# Fitting a minibinder to mitochondrial inner membrane protease subunit 2

The site on this target, mitochondrial inner membrane protease subunit 2 from Pentapetalae, mixes charged side chains, nonpolar patches and exposed loop backbone. A binder must cover such a surface while compensating the polar groups it separates from water. Here a 74-residue helical minibinder is mutated in steps, each compared with the best version so far, called the working design. All structures and binding outcomes are computed predictions, and none comes from an assay.

Target sequence: MAAHNFLWSLTKNCFTFGLIGLTVSDRYASIVPVRGSSMSPTFNPTTDSFMGSLSDDHVLMEKFCLQKYKFSHGDVIVFCSPSNHKEKHVKRIIGLPGDWIGTPMTNDVVKVPNGHCWVEGDNPSSSLDSRSFGPIPLGLVKGRVTHILWPPQRVRHVERKNHQNRHSPS

Starting binder: SEAFEEFKKMVEEEPDEDVAYRAEYMLGDFAPLSDEAQEKAYEVYKAYKETGNPNELYEDLGDAYAYYYQKENQ

Computed backbone of the complex, before any changes:
């Protein structure tokens, strides 16, 4: 009897905190689902679950990075598609303004313009990113991913990763 | 545009160093866009001055920019 009341109270408190968090999230942070395999294995390492989108990773996106556009190499960001402002993408920053990025497809070297960044998915075989659409304006960035919050077995901090094979070494 | 010049002037006079830095960056983002986009950015900045909430400013500018960037680069 007491254990059932405690469990029910705990469940109600979790719902209450969830609703408060949802109300505040538009201002400081949001929970965002990561769709597709472009960031595999960092996100969605196995995507052929019969559960569909319920198995997609859900991440915490912090919005404080937008205050000064202070990004580091290897940050994971959520941004609006340059071709469809209602479509969100999740990719990793490979290049920041002033960087020289090698483009394996064309064998060219591209300098990242001021106010832009170069983004790439962690899954090189299945990623539509700056290798296809070039550098993106930082104004399209909606936030920086900090943690995976769902599914429970994947809850963790998202690490910055340095992908040096895209940089010019000189 | 007239709205862009007013926006630039207000940013130069902004007392909050962090807000001024972010707003100056957004001036650069909106400069090549249309007068309509620049008027929207000016309206957003004015609304911020009424409320004083810089996080609301940053989000609203970002949303406006994403919309007009896509509209004008299609």

## Step 1: D29->Q

Binder D29 sits in helix 2, with unknown contacts because the starting design cannot be placed reliably on the target. With D29->Q, predicted recognition improves greatly, and this becomes the working design. Q29 hydrogen-bonds to the backbone of target G115 and G139 and rests against G139. Unlike aspartate, glutamine can donate hydrogen bonds, which, with its longer reach, probably suits exposed backbone.

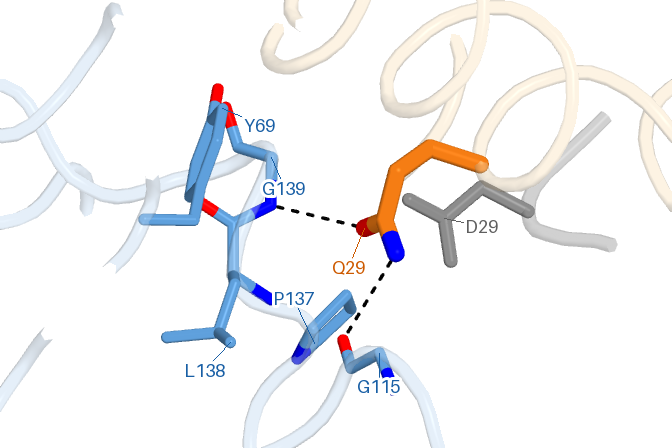
D29->Q, with the old side chain gray, the new one orange, and target Y69, G115 and P137 to G139 blue. Throughout, dashed lines are the polar contacts of just the one model drawn; some don't hold up in repeat predictions, and the text doesn't count them.

## Step 2: N55->E/E59->Y

In binder helix 4, N55 has no stable partner, while E59 forms salt bridges with target K63 and K142. Taken together, the mutations appear to disfavor predicted binding and are dropped. E55 meets target R27, and Y59 lies against R27 and K63, hydrogen-bonding to the R27 backbone. These contacts may not repay the lost charge pairing.

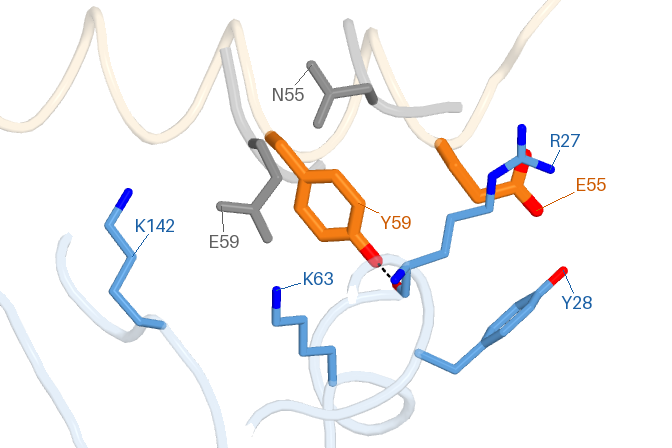
N55->E/E59->Y with target R27, Y28, K63 and K142.

## Step 3: M26->L

Binder M26, in helix 2, touches target G139. The predicted call for leucine is little change in binding, so methionine stays. L26 contacts target Y69 instead, while binder D18 loses its salt bridge to target K68 and binder R22 its hydrogen bond to target Y69. The new packing may offset those losses.

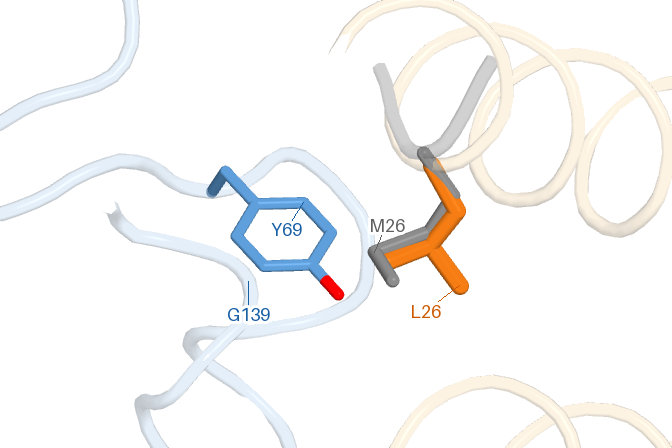
M26->L with target Y69 and G139.

## Step 4: Y21->Q/Y69->Q

Binder Y21 (helix 2) leans on target K68, and binder Y69 (helix 4) covers target P82, P137 and L140. Incorporating both glutamines is expected to reduce affinity sharply, so the tyrosines stay. No reliable binding arrangement remains. Lost aromatic packing is a likely cause, though neither position is isolated.

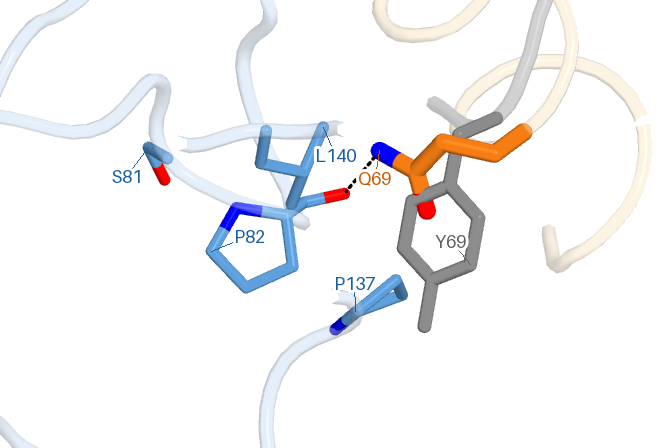
Binder Y69->Q with target S81, P82, P137 and L140.

## Step 5: N53->D/A66->V

Binder loop residue N53 makes no lasting contact, and A66 in helix 4 touches target C80. With both mutations, modelled recognition deteriorates, and neither is kept. D53 grazes target R27, V66 adds target L140, and binder Q70 gains hydrogen bonds to the target backbone at S81 and N84. However, binder D18, R22 and M26 lose contacts, perhaps because the bulkier valine shifts how the binder sits.

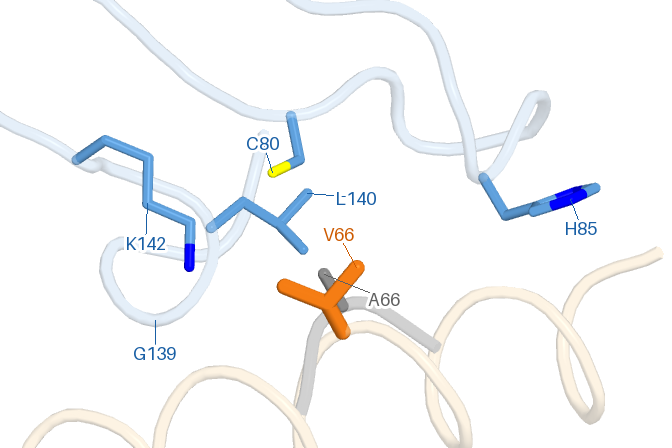
A66->V with target C80, H85, G139, L140 and K142.

## Step 6: P15->L/R22->I

Binder P15, in a loop, has no steady partner. R22 in helix 2 touches target L66 and hydrogen-bonds to target Y69. The pair strongly disfavors predicted binding and is discarded. The binder can no longer be placed with confidence. Isoleucine lacks arginine's reach and hydrogen-bond donors, but losing proline could also loosen the loop.

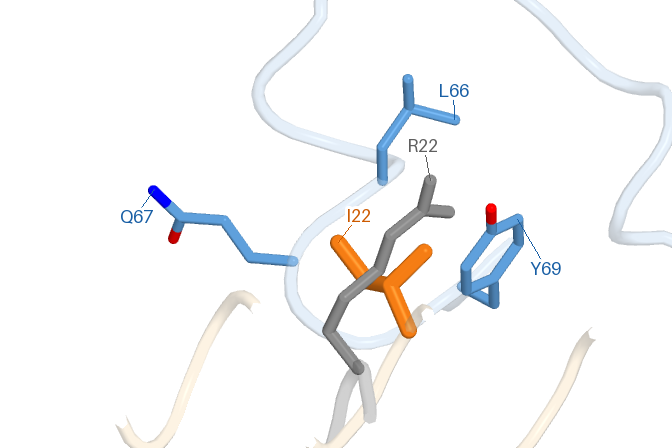
R22->I with target L66, Q67 and Y69.

## Step 7: Q38->N/E59->D

Binder Q38, in helix 3, makes no persistent contact, whereas E59 pairs with target K63 and K142. The predicted call is enhanced binding, and both mutations join the working design. N38 remains unengaged, and D59 keeps only the K63 salt bridge. The contacts do not explain the gain.

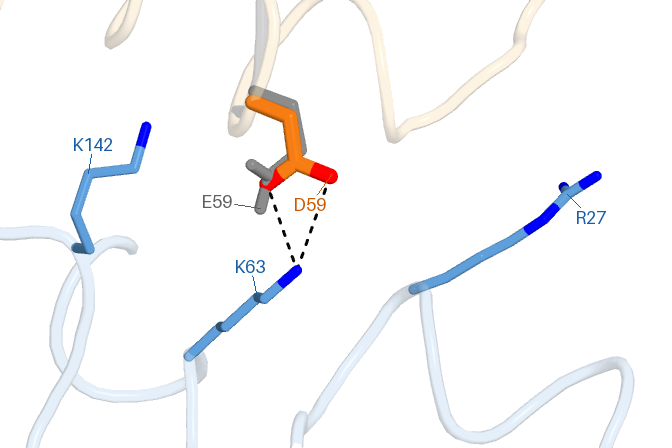
E59->D with target R27, K63 and K142.

## Step 8: Q29->Y/D59->E

Binder Q29 bonds to the backbone of target G115 and G139, and D59 pairs with target K63. Incorporating these mutations lowers predicted affinity, so the working design stands. Y29 hydrogen-bonds to the backbone of target G115 and L138 and packs more broadly, while E59 regains target K142. Binder R22 and N55 gain contacts, but P54 leaves target R27, and Y58 leaves target L66 and Q67. Those losses may outweigh the gains.

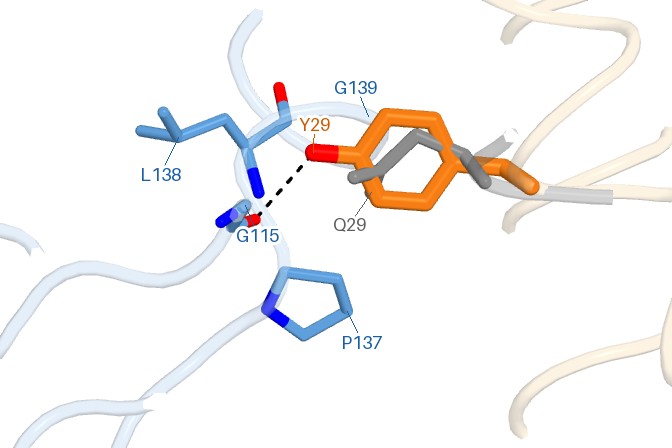
Q29->Y with target G115, P137, L138 and G139.

## Step 9: Y25->F/Q70->S

Binder Y25 (helix 2) lies against target Y69 and L138. Q70 (helix 4) touches target S83 and N84 and hydrogen-bonds to the S83 and H85 backbone. Should both mutations be made, recognition is predicted to improve, so both are carried forward. F25 and S70 preserve the packing, although those hydrogen bonds disappear. Phenylalanine may avoid the cost of burying a hydroxyl, but either mutation could be responsible.

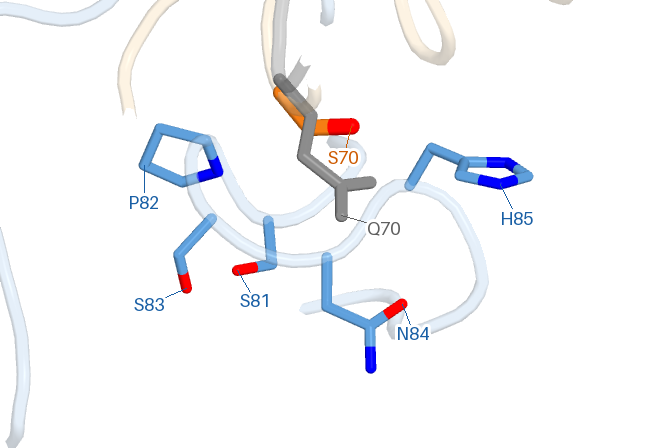
Q70->S with target S81 to H85.

## Step 10: R22->F/K49->L

Binder R22 now hydrogen-bonds to target Y69 and the L66 backbone, while K49 in helix 3 has no regular partner. Together, the mutations appear to disfavor modelled binding and are set aside. F22 only packs against target Y69, and L49 stays unengaged. Binder Y21 gains a hydrogen bond to the target K68 backbone, but Y58 loses target L66 and Q67. The ring seems a poor substitute for arginine's polar tip.

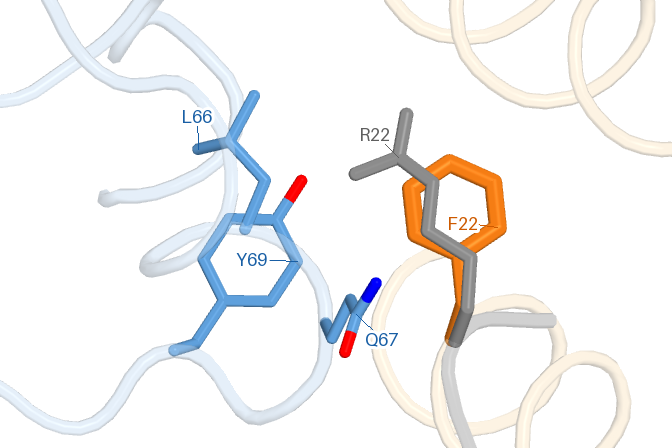
R22->F with target L66, Q67 and Y69.

## Step 11: R22->F/N53->D

The same hydrogen-bonding arginine is replaced, now alongside the binder's unengaged N53. The predicted call is reduced binding, and neither mutation is retained. F22 again meets target Y69 and Y58 again loses its contacts, while D53 brushes target R27 and N55 settles against it. The repetition points toward R22->F without isolating it.

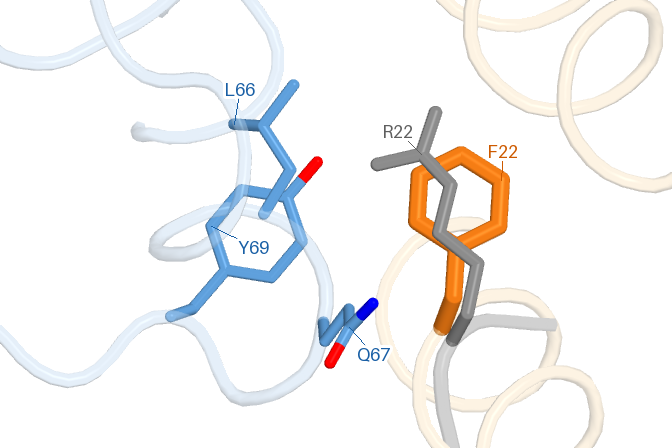
R22->F beside target L66, Q67 and Y69.

## Step 12: F25->K

Binder F25 rests on target Y69 and L138. Incorporating lysine is expected to cut affinity greatly, so phenylalanine remains. K25 keeps target Y69 but loses L138, and binder Y58 loses target L66. A flexible, charged chain probably covers this nonpolar patch poorly.

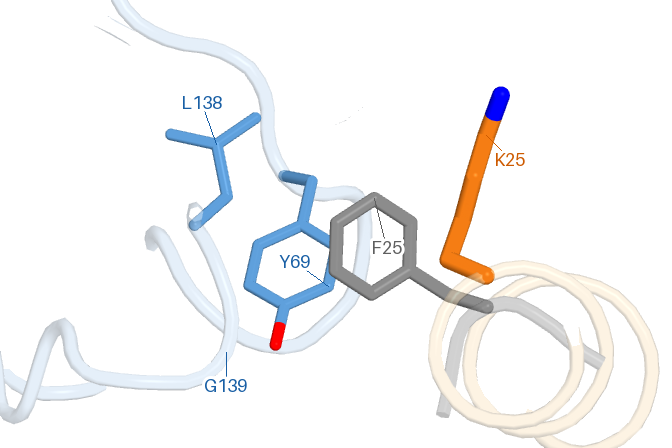
F25->K with target Y69, L138 and G139.

## Step 13: F25->H/Y65->F

Binder F25 contacts target Y69 and L138, and Y65 in helix 4 covers target P137, G139 and L140. With both mutations, predicted recognition deteriorates, and the pair is dropped. Both new rings keep the same partners, so contacts offer no explanation. Histidine's polarity or the missing Y65 hydroxyl could matter.

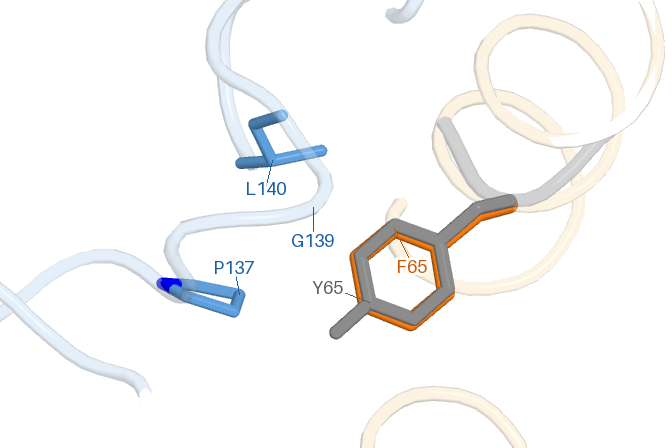
Y65->F with target P137, G139 and L140.

## Step 14: Y69->S

Binder Y69 spans target P82, P137 and L140. Taken on its own, Y69->S disfavors predicted binding and is not adopted. S69 only skims target P82 and L140, although binder S70 gains contact with target H85. Serine is probably too small to cover this surface.

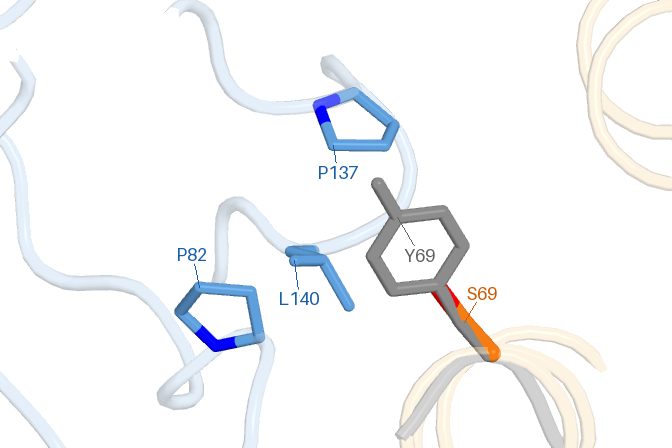
Binder Y69->S with target P82, P137 and L140.

## Step 15: Y67->W

Binder Y67, in helix 4, sits against target H85. The predicted call for tryptophan is essentially unchanged binding, so tyrosine stays. W67 touches the same histidine, suggesting that the larger ring finds nothing extra to engage.

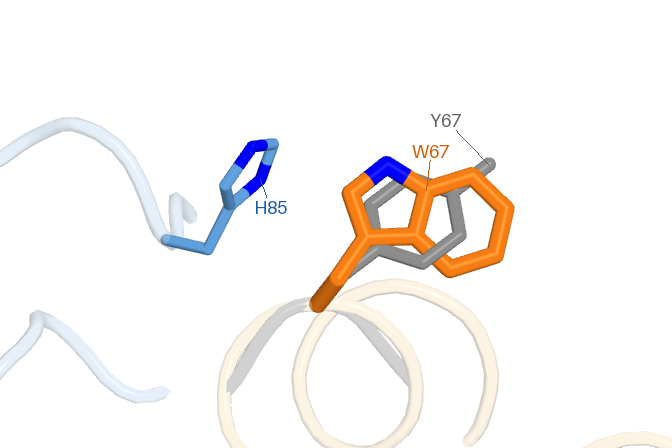
Y67->W with target H85.

## Step 16: Y21->E/R22->F

Binder Y21 touches target K68, and R22 hydrogen-bonds to target L66 and Y69. Incorporating both mutations reduces computed affinity, and neither is kept. E21 contacts target K68 without a salt bridge, and F22 meets target Y69. Binder D18 loses its pairing with K68, and Y58 its packing. Losing arginine plausibly contributes again.

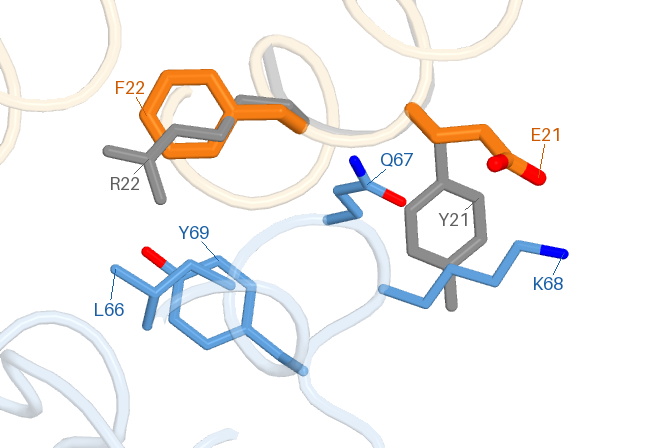
Y21->E/R22->F with target L66, Q67, K68 and Y69.

## The resulting design

The best design carries D29->Q/Q38->N/E59->D/Y25->F/Q70->S. It is predicted to bind far better than the start, with a confidently modelled interface.

Final binder: SEAFEEFKKMVEEEPDEDVAYRAEFMLGQFAPLSDEANEKAYEVYKAYKETGNPNELYDDLGDAYAYYYSKENQ

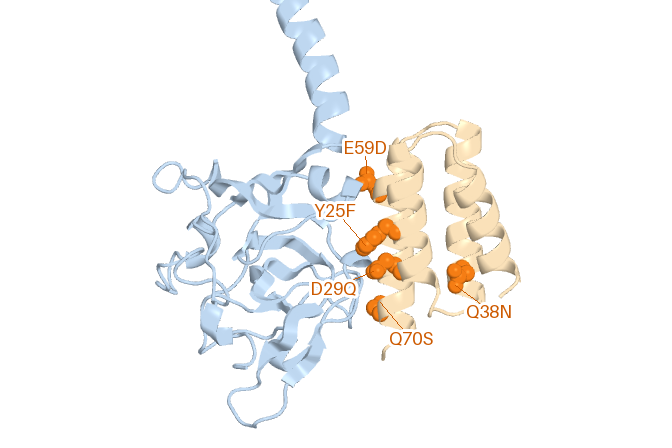
The final complex, with the target pale blue, the binder pale orange, and side chains that differ from the start as orange spheres.

## What this target wants

On binder helix 2, the predictions favor glutamine at 29, bonding to the backbone of target G115, L138 and G139, and a nonpolar ring at 25 against target Y69 and L138. They also favor arginine at 22, although it is never mutated alone. Binder D18 and Y21 engage target K68.

On helix 4, they favor a large ring at 69, which joins binder Y65 over target P137 and L140. Position 67 accepts tyrosine or tryptophan. Paired mutations more tentatively support small residues at 66 and 70 and aspartate at 59, which pairs with target K63 despite the nearby negative charge of target D26. Binder D63 pairs with target K142.

The predictions discourage lysine at 25, serine at 69, hydrophobic replacements at 22, and changes that pull binder Y58 off target L66 and Q67. Extra contacts at a mutated position do not by themselves mean better predicted binding, so each mutation needs judging across the whole interface.